Recognition of TsaE by a helical minibinder

The starting design is a 74-residue minibinder of three helices, and modelling finds no reliable way to seat it on its target. That target is TsaE from Dongia, the ATPase subunit of the tRNA (adenosine(37)-N6)-threonylcarbamoyltransferase complex. All structures here are computed, so every effect on binding should be read as a prediction rather than a measurement.

Target sequence: MEPAKDISVLFARTLPDEAATAALAQDLASFLRPGDVLALWGDLGAGKTSFARALITRLSAEAEDVPSPTFTLVQTYPGQVGETNEPVELWHFDLYRLTAPEQAYDLAIEEAFQDGISLIEWPVRLGYLLPAKRLDLNLTLTEKAGQRRAEIAGNEVWHRRLAPLMTGEA

Starting binder sequence: SRKEILDKIEIFLEEVEKIISDRRMARKHIEFKAKYKLARREFEKDELTEEDWKNFLEVLKEYLEFLEKKAKEQ

Modelled complex:
């Protein structure tokens, strides 16, 4: 596989507040399928966790209060996708504390990538293990207080799958 | 000691794996085992802080409470 040649920015949005972050998560949730990997890029405070929680809340019918983890490496949630509510495991990874990619095997990363939907904070920690087929969400702060900018990037498969979102844009 | 507690948890995890009976139990076991392996690794590198240790013990307590509730449901 020749990564990077097929990766492009698909669309971008200005997110003035957390409600806009949740709206983006809801829009993306409609297109997710088992096996998908979302890499969440951005500095501390850029909104990665807020996006991940909004997406999980949208996809998990049992989205009760999820305690704030003190050692957040991996958490799983039962979820549903598609018009038929196909069951899928939602995997939320926060890899900030990883010091080598091989440690990800202790987190059941192979099982997650095979059949689940993975939301990965600090994806740089995976190095060579980060799947080429992923969707990249890059969150940055803007000059305006509280406002973020989201750039969504992916390969040709993602380009075709997310086309409806690219016509409506910001 | 921390080493003694971590060694006992390793044995405990092996015993729990013999009795995993449903998907929710298996999922919670995977989550705890991941956090245990992180704590063990940091302990072996002499990088496990007192705060990290206290946080790990709270995670252990929550997992034990989950397992206790599962046993009562049977």
């Amino acid at each position: 596989m020749e990564p990077a040649k097929d990766i492009s920015v698909l669309f971008a949005r200005t997110l003035p507040d957390e409600a806009a972050t949740a709206a983006l998560a809801q829009d993306l949730a409609s297109f997710l399928r088992p096996g998908d990997v979302l890499a969440l890029w951005g500095d501390l405070g850029a909104g990665k966790t807020s996006f991940a929680r909004a997406l999980i809340t949208r996809l998990s019918a049992e989205a009760e209060d999820v305690p704030s983890p003190t050692f957040t490496l991996v958490q799983t949630y039962p979820g549903q996708v598609g018009e038929t509510n196909e069951p899928v495991e939602l995997w939320h990874f926060d890899l900030y504390r990883l010091t080598a990619p091989e440690q990800a095997y202790d987190l059941a990363i192979e099982e997650a990538f095979q059949d689940g939907i993975s939301l990965i904070e600090w994806p740089v920690r995976l190095g060579y293990l980060l799947p080429a087929k992923r969707l990249d969400l890059n969150l940055t702060l803007t000059e305006k207080a509280g406002q973020r900018r989201a750039e969504i990037a992916g390969n040709e498969v993602w380009h075709r799958r997310l086309a409806p979102l690219m016509t409506g844009e910001a | 000691s921390r080493k003694e507690i971590l060694d006992k948890i390793e044995i405990f995890l092996e015993e729990v794996e013999k009795i995993i009976s449903d998907r929710r139990m298996a999922r919670k076991h995977i989550e705890f085992k991941a956090k245990y392996k992180l704590a063990r690794r940091e302990f072996e590198k002499d990088e496990l802080t007192e705060e990290d240790w206290k946080n790990f013990l709270e995670v252990l307590k929550e997992y034990l409470e989950f397992l206790e509730k599962k046993a009562k449901e049977q």

The first round makes V59R/E62M in the binder's third helix, and the result is predicted to bind better than the start. The binder now takes a defined position, with R59 hydrogen-bonding to target Q75 and M62 resting against target D65. Arginine offers reach and hydrogen-bond donors that valine lacks, while methionine removes a negative charge near an acidic target residue. Either could help, and the pair becomes the working design.

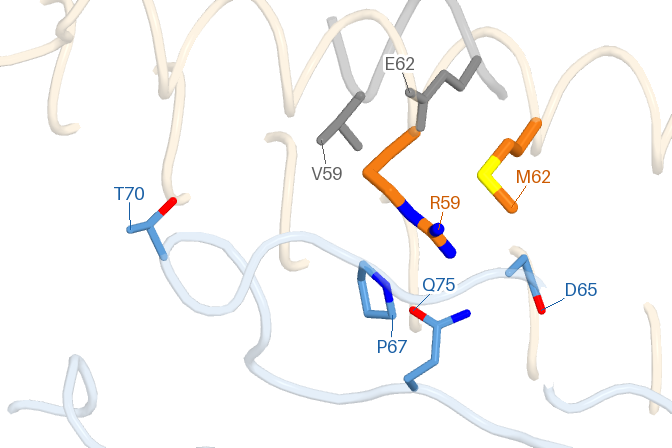
V59R/E62M near target D65, P67, T70 and Q75, with old side chains in gray, new ones in orange and target residues in blue. Here and below, any dashes link polar atoms that lie close in one sampled model; some don't hold up in repeat predictions, and the text doesn't count them.

E14K/I30L scores above the working design and is carried forward. Binder position 14, in the first helix, has no lasting contact with the target before or after. In the second helix, I30 touches only target A108, whereas L30 also reaches W91 and L107. Leucine branches farther from the backbone, which may fit this hydrophobic patch better, although the charge reversal at position 14 could also contribute.

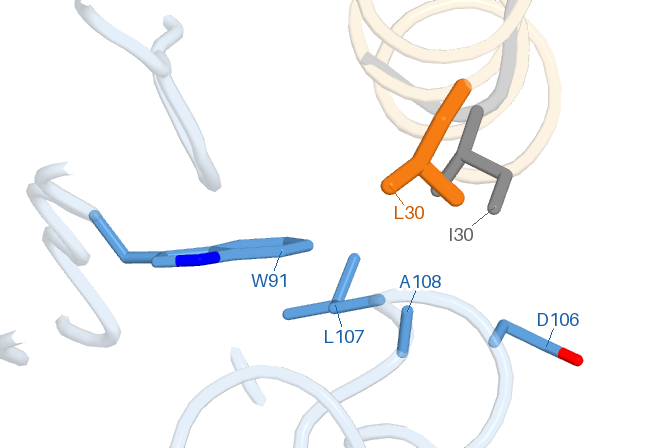
I30L beside target W91, D106, L107 and A108.

With L38G/A39M/N55E, the design is predicted to bind far worse. All three original residues lie against target F71, and binder L38 also meets target L73 and R97. The variant cannot be placed with confidence. Glycine removes a nonpolar side chain and tends to weaken a helix, while methionine adds bulk and glutamate adds charge beside the aromatic ring. Any of these might be responsible.

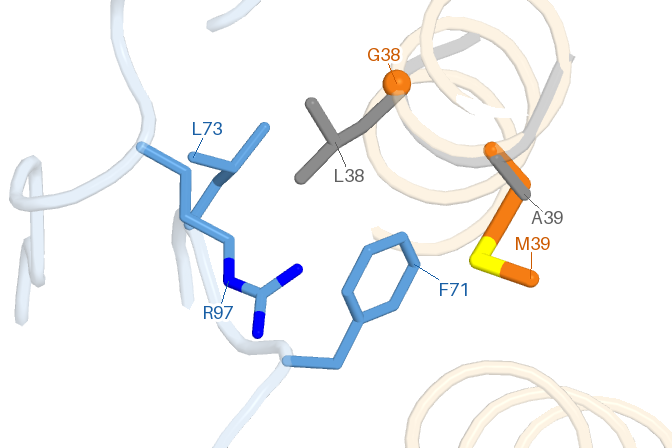
L38G/A39M overlaid on the earlier pose, with target F71, L73 and R97.

Round four, L38M/E42Y/E51D, scores below the working design. Binder M38 keeps target L73 but exchanges F71 and R97 for L107. Binder Y42 lies against target F71 and R97 and bonds to the R97 backbone, replacing the salt bridge made by E42. Position 51 stays out of the interface. Although binder A34 and K35 gain contacts, R27 loses target W91 and L30 loses target A108, so the new interactions apparently do not repay those given up.

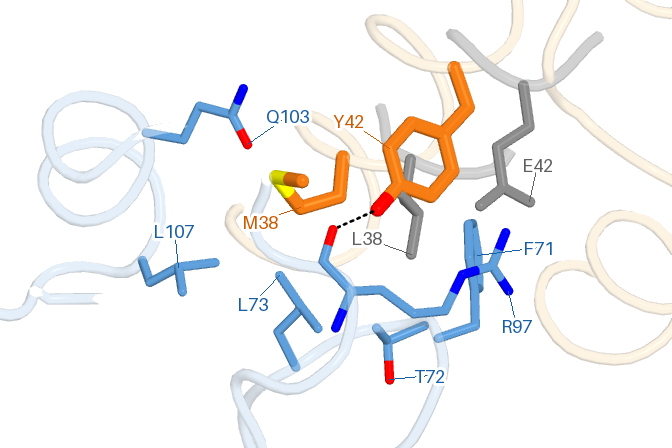
L38M/E42Y among target F71, L73, R97 and L107.

R23Y/K35R/K37Y is predicted to bind far worse, and the binder loses its defined placement. Binder R23 only grazes target E89 and E111, and binder K35 only brushes the stretch around target F71. Binder K37, however, forms a salt bridge with target D106. Removing two positive charges that face acidic residues is a plausible cause, though the three mutations cannot be separated.

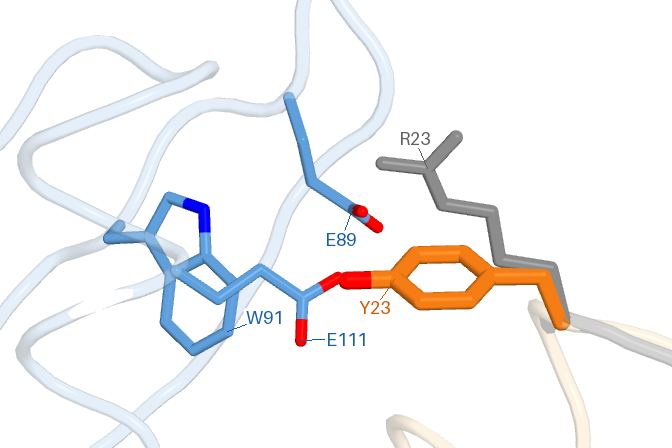
R23Y overlaid on the earlier pose, near target E89, W91 and E111.

The single mutation R59A scores above the working design and is kept. By this stage binder R59 rests against target P67, and alanine makes no persistent contact in its place. Elsewhere, binder K35 settles against target T72 and binder R41 gains a hydrogen bond to target Q103, while binder E42 loses its salt bridge to target R97. The benefit may come indirectly, from a small adjustment in how the second helix sits.

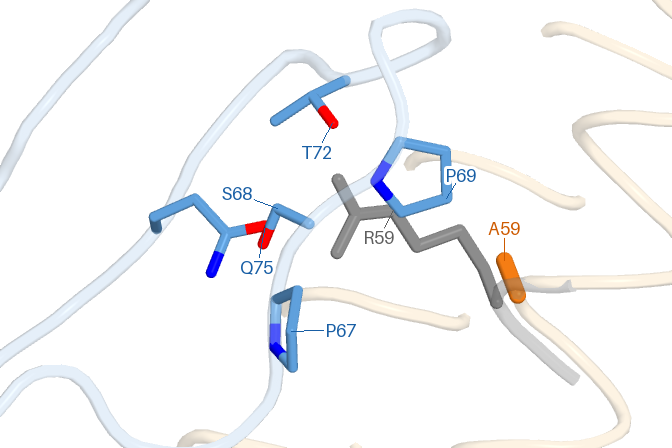
R59A near target P67, P69, T72 and Q75.

K35S, also made alone, is predicted to bind worse. Serine keeps the lysine's contacts with target F71 and T72 and adds hydrogen bonds to T72 and the L73 backbone. The binder shifts, however. Its R24 and K28 find new partners, but its L30 leaves target L107 and A108, and its L38 leaves target F71. The added hydrogen bonds seem a poor exchange for that nonpolar packing.

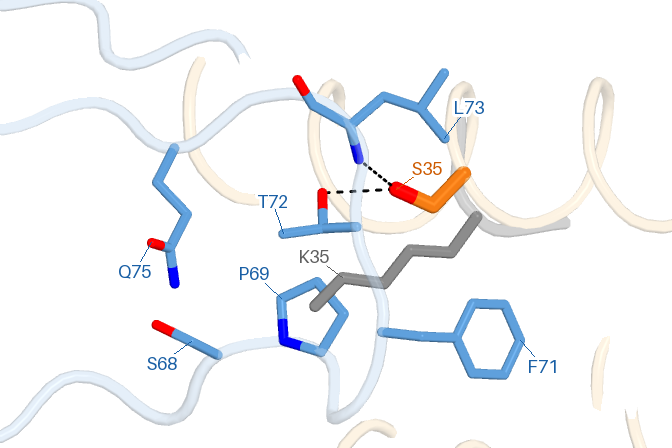
K35S beside target F71, T72, L73 and Q75.

In round eight, E31M/L38F/R41T scores far below the working design. Binder E31 lies against target V74 and Q75 and hydrogen-bonds to Q75 and to both the side chain and backbone of T76, a network that methionine is poorly equipped to keep. Phenylalanine may crowd the place of binder L38 among target F71, L73 and R97, and threonine is probably too short for the bonds from binder R41 to target T99 and Q103. No dependable complex emerges to distinguish these effects.

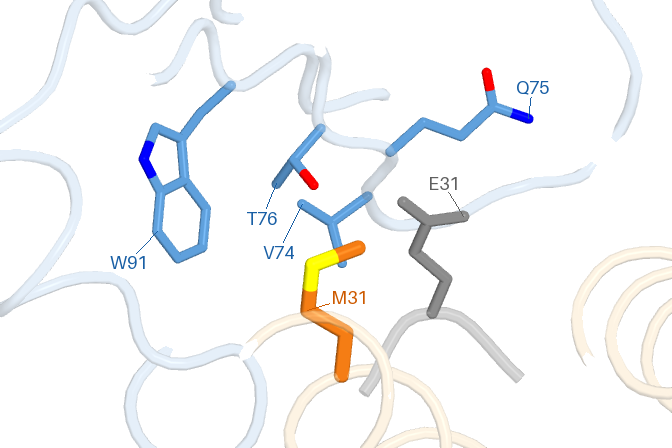
E31M with target V74, Q75, T76 and W91.

E31Y/D52R is likewise predicted to bind far worse, with no settled orientation. Tyrosine puts a large ring where binder E31 bonds to target Q75 and T76. Binder D52 touches target F71 and pairs with target R97, so arginine there would turn an attraction into a likely repulsion. Either change could account for the result.

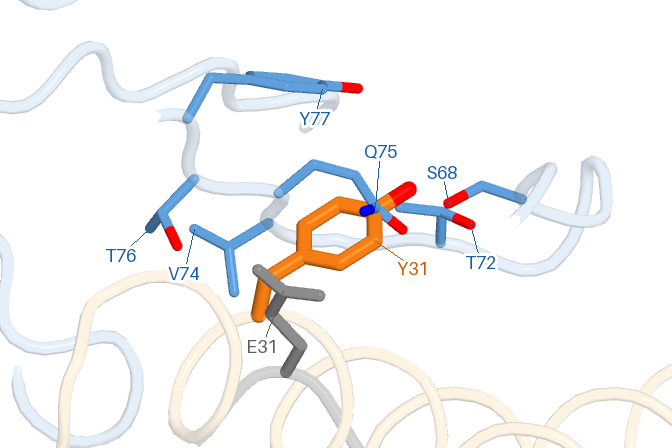
E31Y overlaid on the earlier pose, near target V74, Q75, T76 and Y77.

R40K scores about level with the working design and is not adopted. Neither side chain holds a contact with the target, and the positive charge is preserved, which is consistent with so little change.

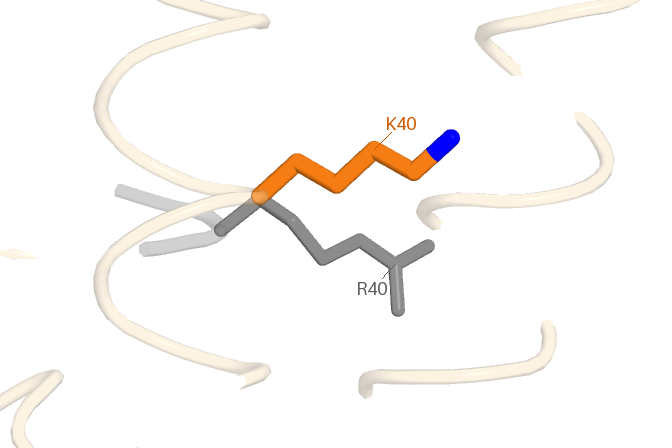
R40K on the binder, with no target residue close enough to be drawn.

For E31N/R41F/A59G, the prediction is far worse binding, and the binder's position again becomes uncertain. Asparagine is polar, but it is shorter than glutamate and uncharged, so it may not sustain the bonds to target Q75 and T76. Phenylalanine cannot supply the hydrogen bonds of binder R41 to target T99 and Q103. Binder A59 has no regular contact to lose, though glycine may loosen its helix.

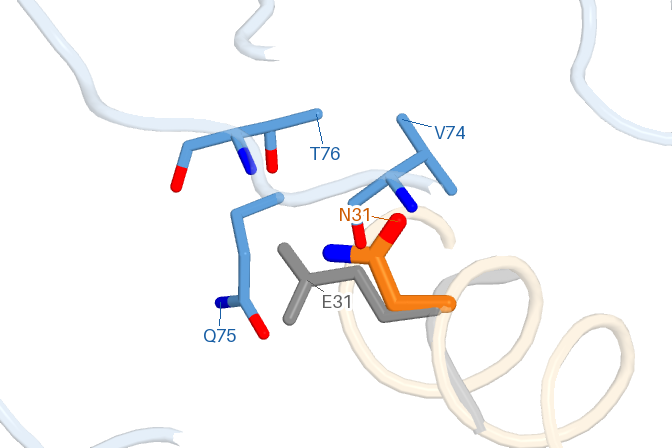
E31N overlaid on the earlier pose, with target V74, Q75 and T76.

Round twelve, F12L/K35L/A59R, is predicted to bind better and becomes the working design. Binder L35 keeps target F71 but lets go of T72. Where alanine had no partner, the restored R59 lies against target P69 and hydrogen-bonds to T72 and the F71 backbone. Position 12 remains outside the interface. Binder N55 replaces A39 against target F71, and binder R41 loses its bond to target Q103. R59 now has different partners from those it had before round six, which suggests that its value depends on its surroundings, perhaps including the removal of a positive charge at position 35.

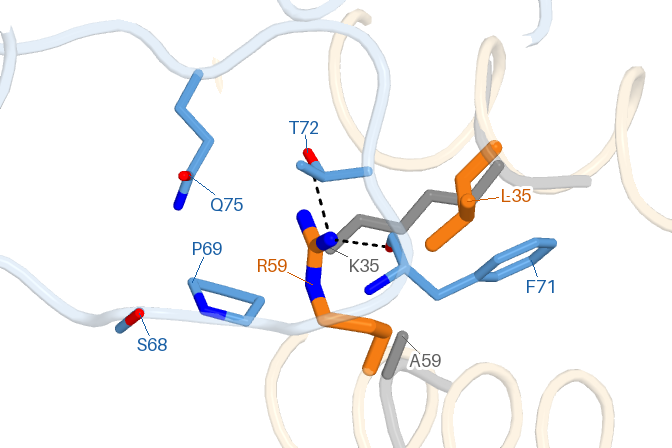
K35L/A59R around target P69, F71, T72 and Q75.

R27I/L38Y/R41T scores far below this working design. Binder I27 still touches target T76, E89 and W91, but the arginine's salt bridges to E89 and E111 are gone. Binder Y38 keeps the leucine's partners, and T41 gives up a faint contact with target Q103. Despite gains elsewhere, binder L30 also parts from target W91 and L107. The lost charge pairs and the disturbed hydrophobic patch are both reasonable explanations.

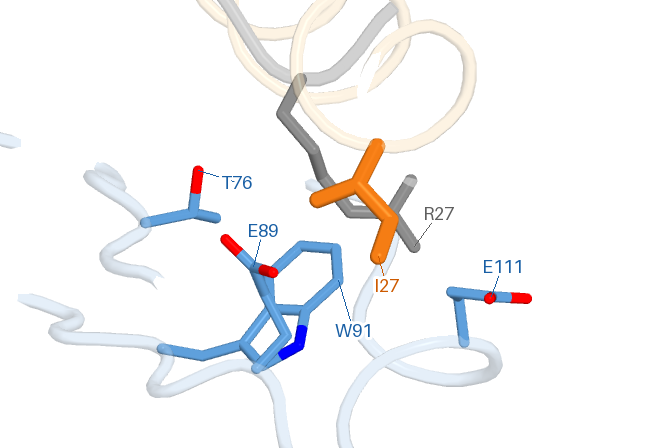
R27I facing target T76, E89, W91 and E111.

Y36W/E42L/Y63F scores above the working design, and all three mutations are retained. Binder position 42 trades a salt bridge with target R97 for leucine packing against target F71. Binder L35 regains target T72 and binder R41 regains its bond to target Q103, while the links from binder R24 to target E62 and from binder R59 to target T72 disappear. A more nonpolar surround for F71 may explain the gain. Positions 36 and 63 make no sustained target contact, but could act through the binder's fold.

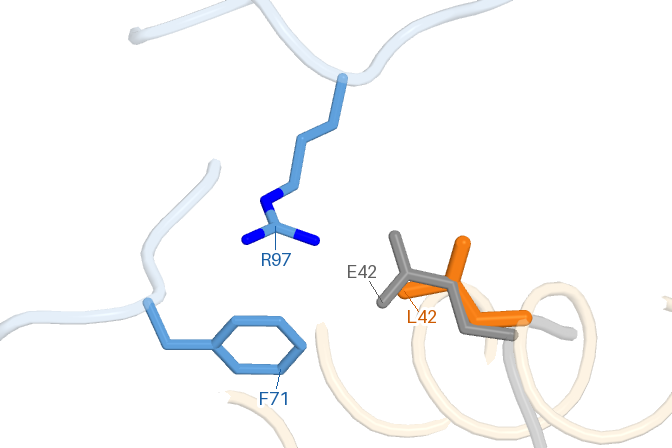
E42L beside target F71 and R97.

E31Q/F56M is predicted to bind far worse, leaving no trustworthy placement. Glutamine has nearly the shape of glutamate, but it is neutral and replaces an accepting oxygen with a donor group, which may upset the bonds to target T76. Methionine removes the aromatic ring that binder F56 sets against target F71. Neither mutation is tested alone, so the cause remains open.

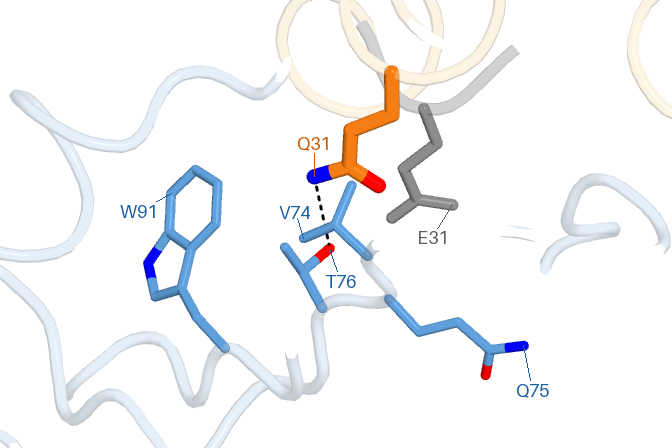
E31Q with target V74, Q75, T76 and W91.

L30F/L35N/R59W scores far below the working design. Binder F30 keeps target W91, L107 and A108 and adds V74. Binder W59 retains target P69 and the bond to the F71 backbone, and lies against T72 and Q75 without the arginine's hydrogen bond to Q75. Binder N35 loses target F71 and bonds to the L73 backbone, as serine did in round seven. That parallel suggests a polar residue is unhelpful at position 35, but the contacts do not explain the size of the drop.

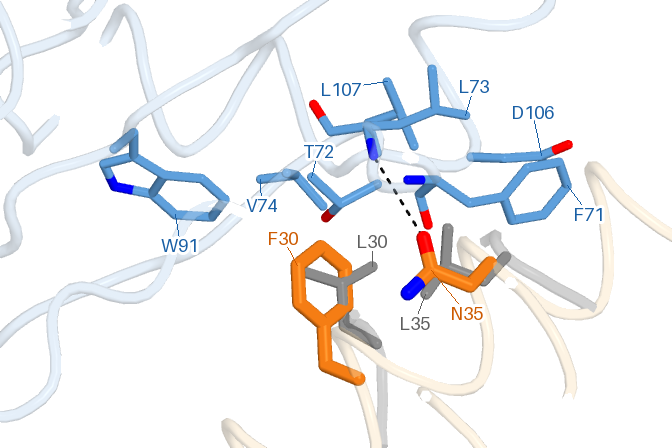
L30F/L35N among target F71, T72, L73, V74, W91 and L107.

The best design overall comes from round fourteen and is predicted to bind far better than the start, with a confidently modelled interface. It carries F12L/E14K/I30L/K35L/Y36W/E42L/V59R/E62M/Y63F.

Final binder sequence: SRKEILDKIEILLKEVEKIISDRRMARKHLEFKALWKLARRLFEKDELTEEDWKNFLERLKMFLEFLEKKAKEQ

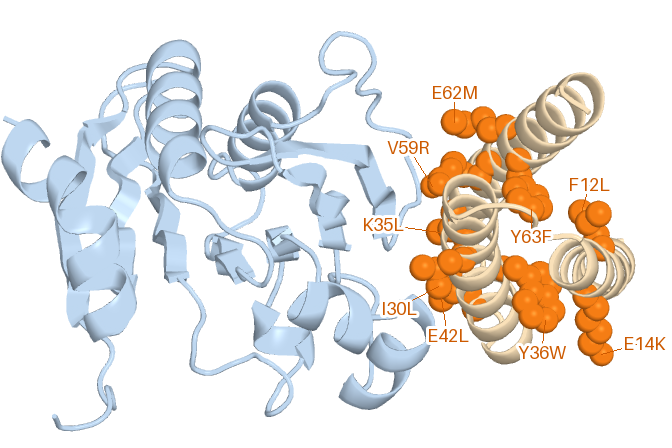
The final complex, with the target in pale blue, the binder in pale orange and side chains that differ from the start as orange spheres.

The predictions favor a binder whose second helix covers two nonpolar sites, with support from the third. Target F71 is surrounded by binder leucines 35, 38 and 42, together with D52, N55 and F56. The patch of target W91, L107 and A108 takes a leucine at binder position 30.

Around these sites, the models favor matched charges and hydrogen bonds: binder R27 with target E89 and E111, binder K37 with target D106, binder D52 with target R97, and binder R41 with target Q103. Glutamate at binder position 31, bonded to target T76, appears especially worth keeping, since every variant replacing it scores far lower, though always alongside other mutations. Arginine at position 59 seems useful when it can reach target P69 and the F71 backbone.

The predictions argue against small polar residues at binder position 35 and, with the caution due to combined mutations, against replacing L38 or removing the charges at positions 27, 37 and 52. They also give little reason to pursue new hydrogen bonds that draw the binder's leucines away from their hydrophobic partners.